Q: The target is an XRE-family helix-turn-helix transcriptional regulator from Bacillales: MKAEEFGKYLRELRKKNNMTLRQLSLYSNVSHPYLSQLENGKKAIPSANVLKKISKGLKVSHELLMQKAGYIDTDTETEKRFNELINDPQTDLMFKDWDKMNEEQREEALQMLKFILYKGENDS

The starting design is a 93-residue minibinder: MTEDEKVVYQADLLIADLVYYTLKAKAAYENSDKKGMEKAMDKFLDTEFKAQKKHAELKERGLDKEADRLAKTLLAAINAAQRYQDMFIKANN

Modelled complex:
């Protein structure tokens, strides 16, 4: 399950960067044939060191790539708050026309969202 | 507004986009809307890519608390959106 889905995910990231496989190979110092087989689901989930090279070549977060690959678990507290937000009917109202909001309206919605999602992040 | 404050603001806007497209995936699941689910997940992926780039930028600038907040929220959003897509597939296959 994870290898084929992870390979597809890497391909999408590469395409969003407008990179060919040869460019990614150059930038990551990972071989072109390996990257091709990985994207096509023909290789197991890469090691942490290979993922670090790939993340550097793609200019994306190593930590997030490790988590997508299944090496690191998500934060339980943050996941709980996100799900509580998504299931709250007031969130549907707040975001109903998000894509049509002007800058002032988005700033207001954002402040309310931050109050809900960032509360309890008391690391001042 | 300082450049650091602008980068943080942009990260917060991406978090709002993640919420929005997760809600669109949820609505698509609830309405059995296949095209709506495909669009929501495509837009979510675009937002995820931008968030990964922004996280790297926050780290480069030494904005570690803000980067951590973005990363934790992004992963929570990924799991939520994927759950609705999985539920959609199970219900419609």
């Amino acid at each position: 399950m994870k290898a084929e889905e992870f390979g597809k995910y890497l391909r999408e990231l590469r395409k969003k960067n407008n990179m060919t496989l040869r460019q990614l190979s150059l930038y990551s110092n990972v071989s072109h044939p390996y990257l091709s087989q990985l994207e096509n689901g023909k290789k197991a989930i890469p090691s942490a060191n290979v993922l670090k090279k790939i993340s550097k070549g793609l200019k994306v977060s190593h930590e997030l790539l490790m988590q997508k690959a299944g090496y690191i678990d998500t934060d339980t507290e943050t996941e709980k708050r996100f799900n509580e937000l998504i299931n709250d009917p007031q969130t549907d109202l707040m975001f109903k026309d998000w894509d049509k909001m002007n800058e002032e309206q988005r700033e207001e919605a954002l402040q309310m969202l931050k109050f809900i999602l960032y509360k309890g992040e008391n690391d001042s | 507004m300082t450049e650091d404050e602008k980068v943080v603001y942009q990260a917060d806007l991406l978090i709002a986009d993640l919420v929005y497209y997760t809600l669109k995936a949820k609505a698509a699941y609830e309405n059995s809307d296949k095209k709506g689910m495909e669009k929501a997940m495509d837009k979510f992926l675009d937002t995820e890519f931008k968030a990964q780039k922004k996280h790297a930028e926050l780290k480069e600038r030494g904005l570690d608390k803000e980067a951590d907040r973005l990363a934790k929220t992004l992963l929570a959003a990924i799991n939520a959106a994927q759950r609705y897509q999985d539920m959609f597939i199970k219900a419609n296959n």

How does it sit?

A: The structures and binding changes here are computed predictions, not observations. Three binder helices meet the target. Helix 1 lays Ala16, Val19, Tyr20 and Leu23 against a hydrophobic surface around the target's Phe95. Helix 2 reaches the target's Tyr9, Lys16 and Leu64, while helix 3 sets Thr73, Ala76, Ala77 and Ala80 against target Phe82. Each design is compared with its parent, the best so far.

Q: What does A16G/Y20N/T22V do?

A: Predicted affinity is about unchanged. In helix 1, Gly16 only grazes the target's Phe95 and Trp98, where alanine rested. Asn20 gives up tyrosine's contact with Phe95 but still touches Trp98 and hydrogen-bonds to target Asp99. Val22, shaped like threonine, keeps target Phe82 and Ile86.

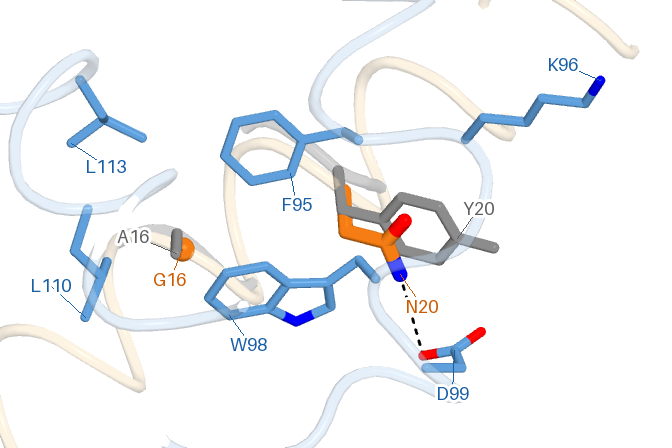
Y20N and A16G near target Phe95, Trp98 and Asp99, with old side chains gray, new ones orange and target residues blue. Only one of the repeated predictions is pictured each time, with dashes for its possible hydrogen bonds; some don't hold up in repeat predictions, and the text doesn't count them.

Q: And A71D/A76D, in helix 3?

A: It scores level with the parent. Position 71 hardly reaches the target either way. Asp76 keeps alanine's contacts and hydrogen-bonds to target Thr78 and the backbone of Glu79, but Glu79's nearby negative charge may cancel that benefit.

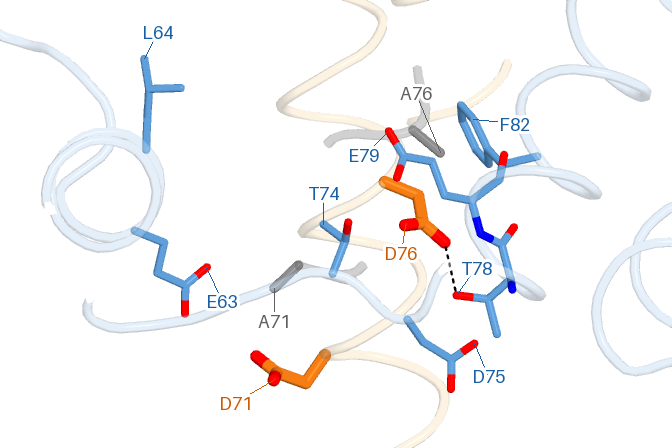
A76D and A71D with target Glu63, Thr78, Glu79 and Phe82.

Q: How does L45N/F49V fare?

A: Predicted affinity holds steady. Leu45 touched the target's Tyr9, Glu12 and Lys16, and Phe49 its Leu13, Lys16 and Asn17. The smaller replacements keep only Lys16, which gains a salt bridge from binder Asp42. This stretch of helix 2 seems to tolerate losing bulk.

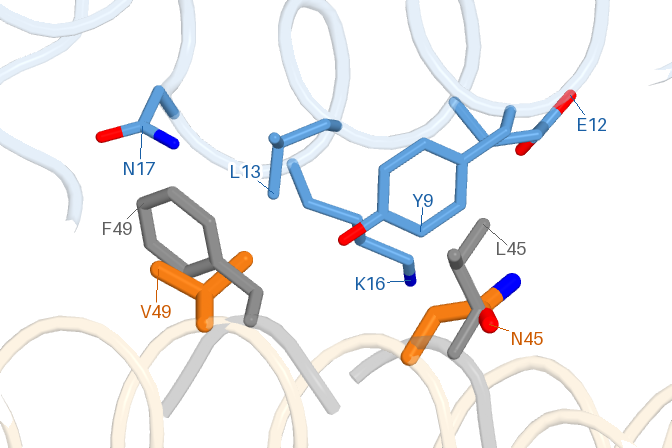
F49V and L45N beside target Tyr9, Leu13 and Lys16.

Q: What about F49E/K53Q/A77G?

A: There is no real change in predicted affinity. Glu49 and Gln53 disengage, losing the ring's contacts and lysine's hydrogen bond to target Asn17, and Gly77 only brushes Phe82. Binder Asn79 gains a hydrogen bond to target Glu79, but the contacts don't fully explain the tolerance.

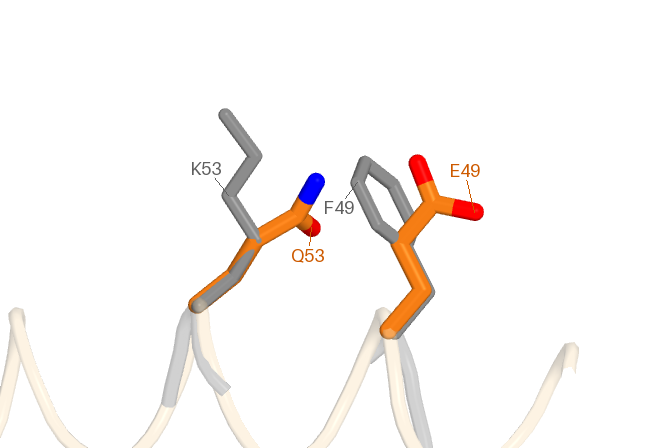
F49E and K53Q, with the old binder laid onto the new pose and no target residue close enough to draw.

Q: And L45V/E48Q?

A: It scores about the same as the parent. Val45 keeps the target's Glu12 and Lys16 but no longer reaches its Tyr9. Gln48 still lies against that ring, without glutamate's hydrogen bond. A new salt bridge from binder Asp42 to Lys16 may compensate.

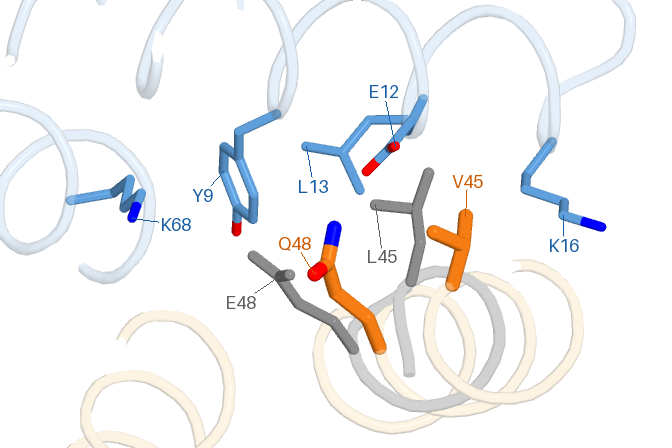
L45V and E48Q near target Tyr9, Glu12 and Lys16.

Q: What happens with A76L/R83K?

A: Predicted affinity falls. Leu76 adds target Thr74 to alanine's contacts, while Lys83 loses arginine's hydrogen bond to target Asn83. Helix 1 also loses hydrogen bonds to target Asp99 and Tyr118. Leucine may be too bulky here and shift the binder, though the substitutions are not separated.

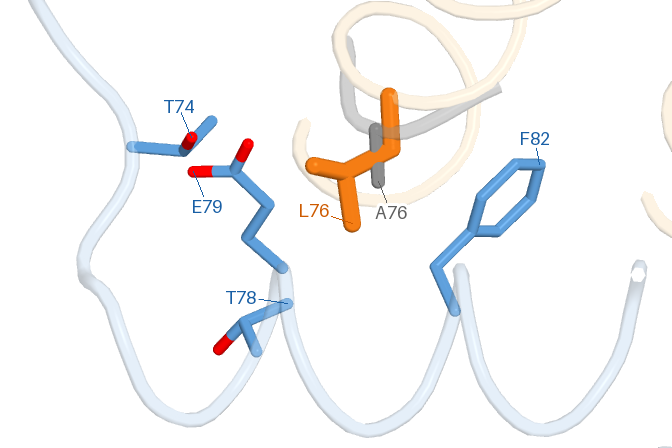
A76L among target Thr74, Thr78, Glu79 and Phe82.

Q: What of L13K/F49I/A76R?

A: Predicted affinity drops sharply. Lys13 trades hydrophobic contact with target Trp98 for a salt bridge to Glu103, and Ile49 loses target Asn17. Arg76 hydrogen-bonds to target Thr74 and pairs with Glu79. Exposed salt bridges often yield little, because water solvates the separate charges well. Crowding at 76 would fit the aspartate and leucine results, but any of the three substitutions could contribute.

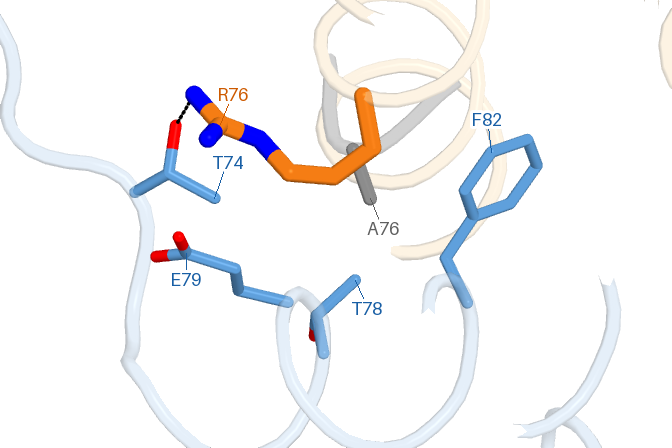
A76R with target Thr74, Thr78, Glu79 and Phe82.

Q: And D17N/F49M/K65Q?

A: Predicted affinity stays where it was. Asn17 preserves aspartate's hydrogen bond to target Trp98, so that bond apparently needs no charge. Met49 keeps target Leu13 and Lys16, and Gln65, replacing an unengaged lysine, only skims the target's C-terminal tail.

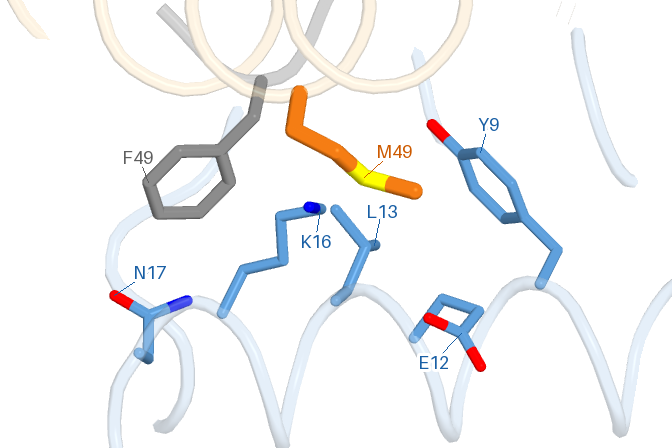
F49M near target Leu13, Lys16 and Asn17.

Q: How about D12Q/R83E?

A: It scores on a par with the parent. Gln12 still touches target Leu110 and Lys114, but loses the salt bridge to Lys114 and the hydrogen bond to Tyr118. Glu83 lets go of target Asn83. These polar links look dispensable, which makes bulk at 76 the likelier problem in A76L/R83K.

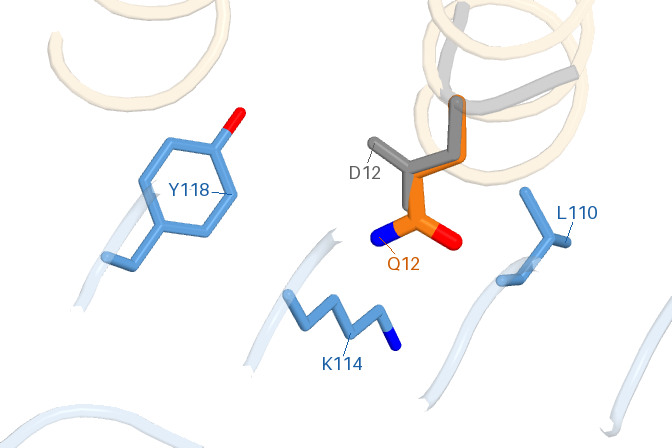
D12Q beside target Leu110, Lys114 and Tyr118.

Q: What does A11K/Y20N do?

A: Predicted affinity rises, and this becomes the parent. Ala11 made no lasting contact, whereas the longer lysine hydrogen-bonds to target Tyr118. Asn20 again keeps Trp98 and Asp99 while leaving Phe95. Elsewhere, binder Gln52 bonds to the backbone of target Ser61, the backbone of binder Ala71 to target Gln67, and binder Lys72 pairs with target Asp75. Y20N appeared earlier without a gain, which points toward Lys11 but does not isolate it.

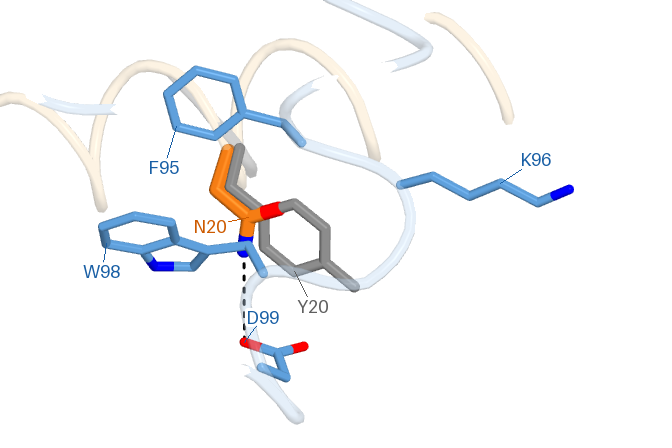
Y20N near target Phe95, Trp98 and Asp99.

Q: On that parent, what about Y9L/Q82Y?

A: It is predicted to destabilize the complex. Binder position 9 moves from target Leu110 to Glu107, a poorer partner for a hydrophobic side chain. Binder Tyr82, replacing an unengaged glutamine, merely grazes target Lys68. Binder Glu48 also loses its hydrogen bond to the target's Tyr9.

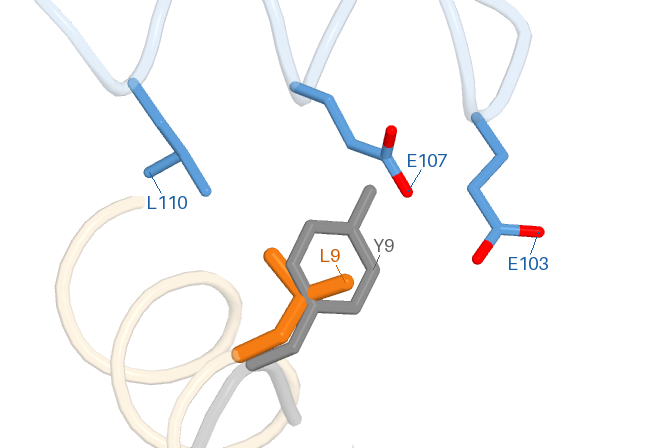
Y9L with target Glu103, Glu107 and Leu110.

Q: And K11E/I15T/A71V?

A: Predicted affinity decreases. Glu11 loses lysine's hydrogen bond to target Tyr118, although Thr15 makes its own and sits closer against Leu113 than isoleucine did. With Val71, the backbone bond to target Gln67 disappears. Undoing two of the parent's recent gains may account for the decline.

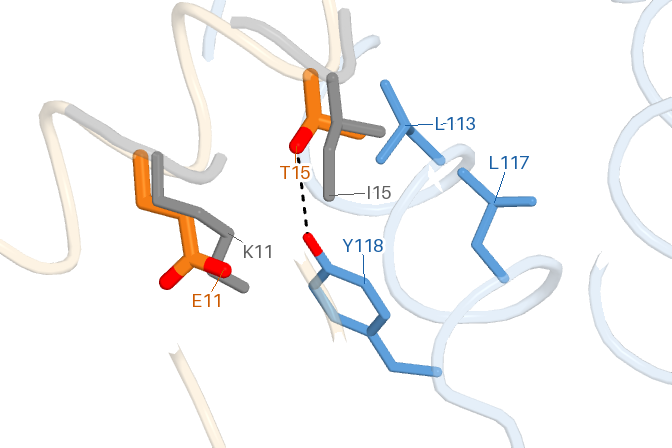
I15T and K11E near target Leu113, Leu117 and Tyr118.

Q: What comes of K24E/E48L/L74P?

A: It scores far below the parent, and the prediction cannot place the binder reliably, so its new contacts are unknown. Glu24 would put an acid near target Asp99. Leu48 cannot make glutamate's bonds to target Tyr9 and Lys68. Proline replaces a leucine that touched target Leu64 and, lacking a backbone NH, may disrupt helix 3.

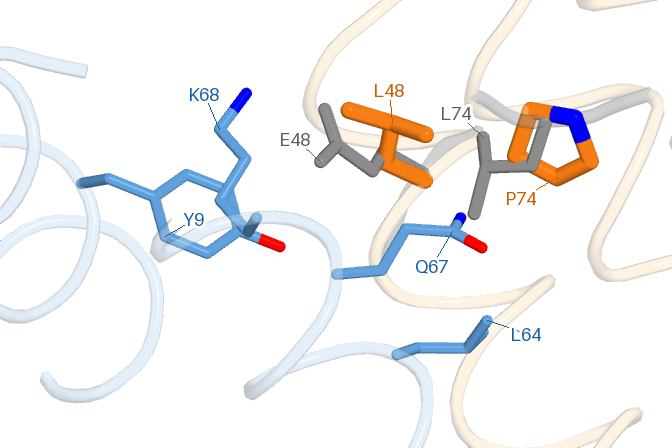
E48L and L74P laid onto the parent's pose, near target Tyr9, Leu64 and Lys68.

Q: How does D17E/L45Q/A51F do?

A: Predicted affinity falls. Glu17 loses the hydrogen bond to target Trp98 that both aspartate and asparagine make, perhaps because it is too long. Gln45 gives up leucine's contacts, and Phe51 finds no partner where alanine brushed target Leu64. Binder Asn20 also loses its bond to Asp99.

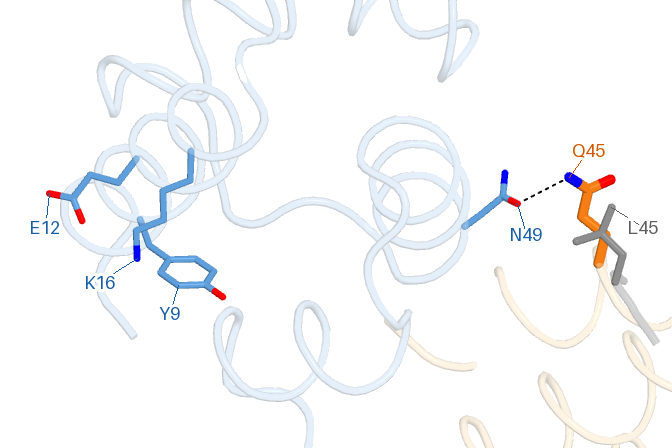
L45Q near target Tyr9, Glu12 and Lys16.

Q: And E48L/F49L?

A: It is predicted to destabilize the complex greatly. Leu48 touches target Tyr9 but loses the hydrogen bond to it and the salt bridge to Lys68. Leu49 keeps only target Asn17. Both designs with Leu48 fare very badly while Gln48 was tolerated earlier, suggesting that this position prefers a polar group.

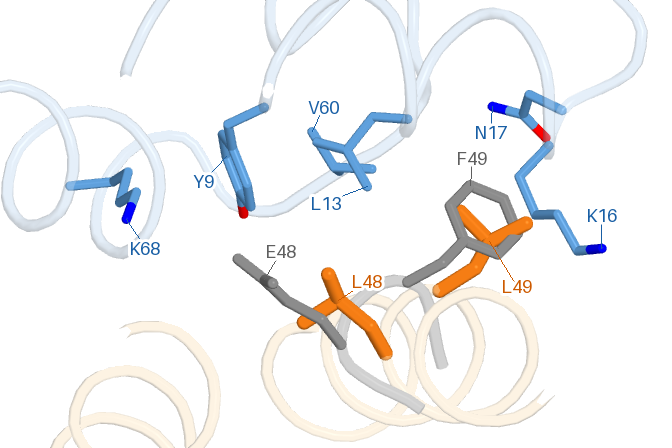
F49L and E48L with target Tyr9, Leu13, Asn17 and Lys68.

Q: What about T22V/F49I?

A: This scores below the parent. Val22 keeps target Phe82 and Ile86, and Ile49 loses Asn17. The binder's hydrogen bonds to the Ser61 backbone and Gln67 also vanish. Since the starting design tolerated several replacements of Phe49, the ring may matter more in this parent, though the contacts don't settle it.

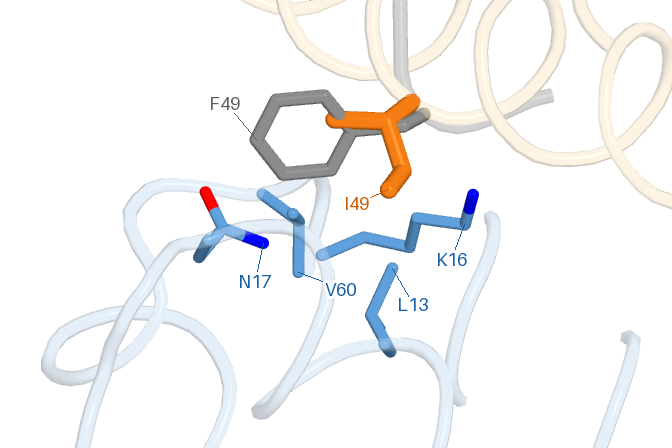
F49I beside target Leu13, Lys16 and Asn17.

Q: What does A16G/T22V/Q52K give?

A: Predicted affinity increases, making this the parent. Gly16 again loosens contact with target Phe95 and Trp98, and Val22 keeps its partners. Lys52 exchanges glutamine's contacts with target Tyr9, Val60, Ser61 and Leu64 for a salt bridge to Glu63. Helix 2 appears to resettle, with binder Glu48 now hydrogen-bonding to Ser61. The other two substitutions appeared before without a gain, so Lys52 is a plausible driver, but it is never tested alone.

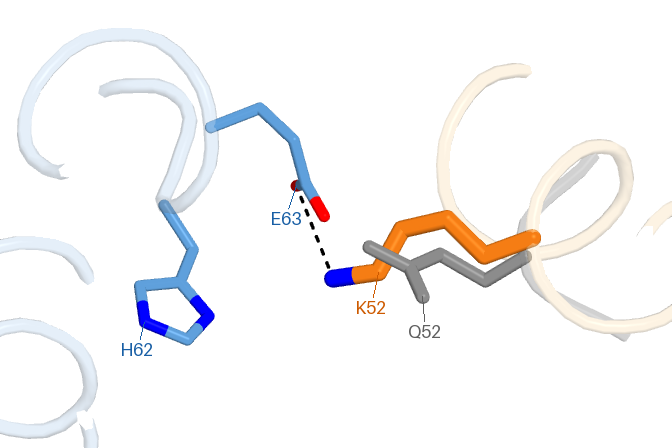
Q52K with target His62 and Glu63, the old binder laid onto the new pose.

Q: And D12L/L45M/E48Y?

A: Predicted affinity decreases. Leu12 still touches target Lys114 but cannot pair with its charge, and Met45 shifts from target Ser61 to Val60. Tyr48 hydrogen-bonds to Glu63 instead of Ser61, removing a like-charge pairing without a net benefit. Gln12 lost the same salt bridge harmlessly in the starting design, so the cause is unclear.

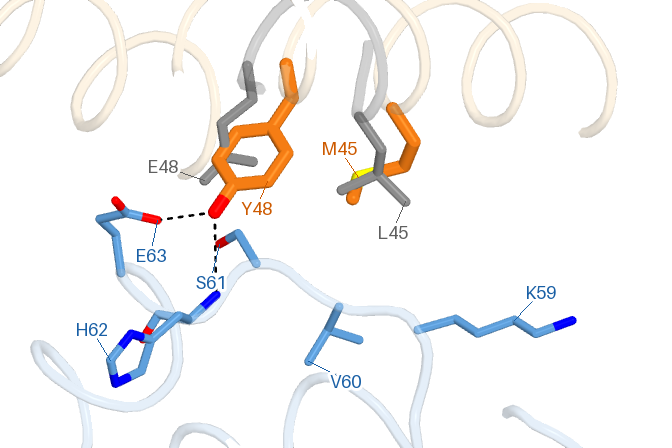
E48Y and L45M near target Val60, Ser61 and Glu63.

Q: Which design is best overall?

A: The one carrying A11K/A16G/Y20N/T22V/Q52K, which scores far above the start and has a confidently predicted interface: MTEDEKVVYQKDLLIGDLVNYVLKAKAAYENSDKKGMEKAMDKFLDTEFKAKKKHAELKERGLDKEADRLAKTLLAAINAAQRYQDMFIKANN

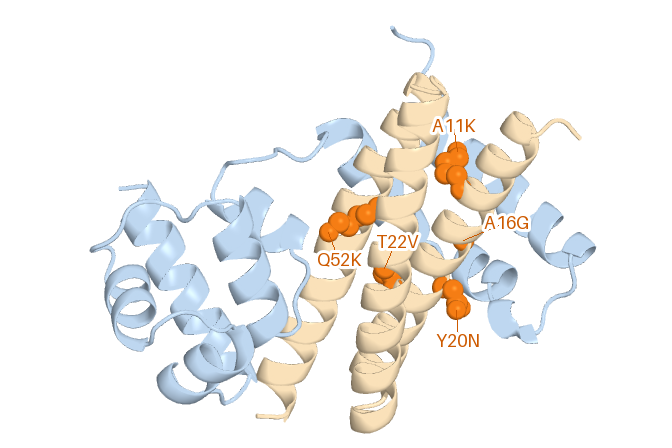
The final complex, with the target pale blue, the binder pale orange and the side chains that differ from the start as orange spheres.

Q: What does this target want from a binder?

A: The predictions favor a hydrophobic center with polar edges. Binder Val19, Val22 and Leu23 cover the target's Phe82, Ile86 and Phe95, and compact side chains at 73, 76, 77 and 80 close around Phe82. Beside them, short polar residues at 17 and 20 hydrogen-bond to target Trp98 and Asp99. At the edges, the favored design has lysine at 11 for target Tyr118, lysine at 52 for Glu63 and glutamate at 48 for Ser61.

The predictions disfavor designs with leucine or arginine at 76, leucine at 48, glutamate at 11 or 17, or proline within helix 3. Every substitution came with others, so these preferences are inferences, and an added contact or salt bridge does not by itself raise predicted affinity.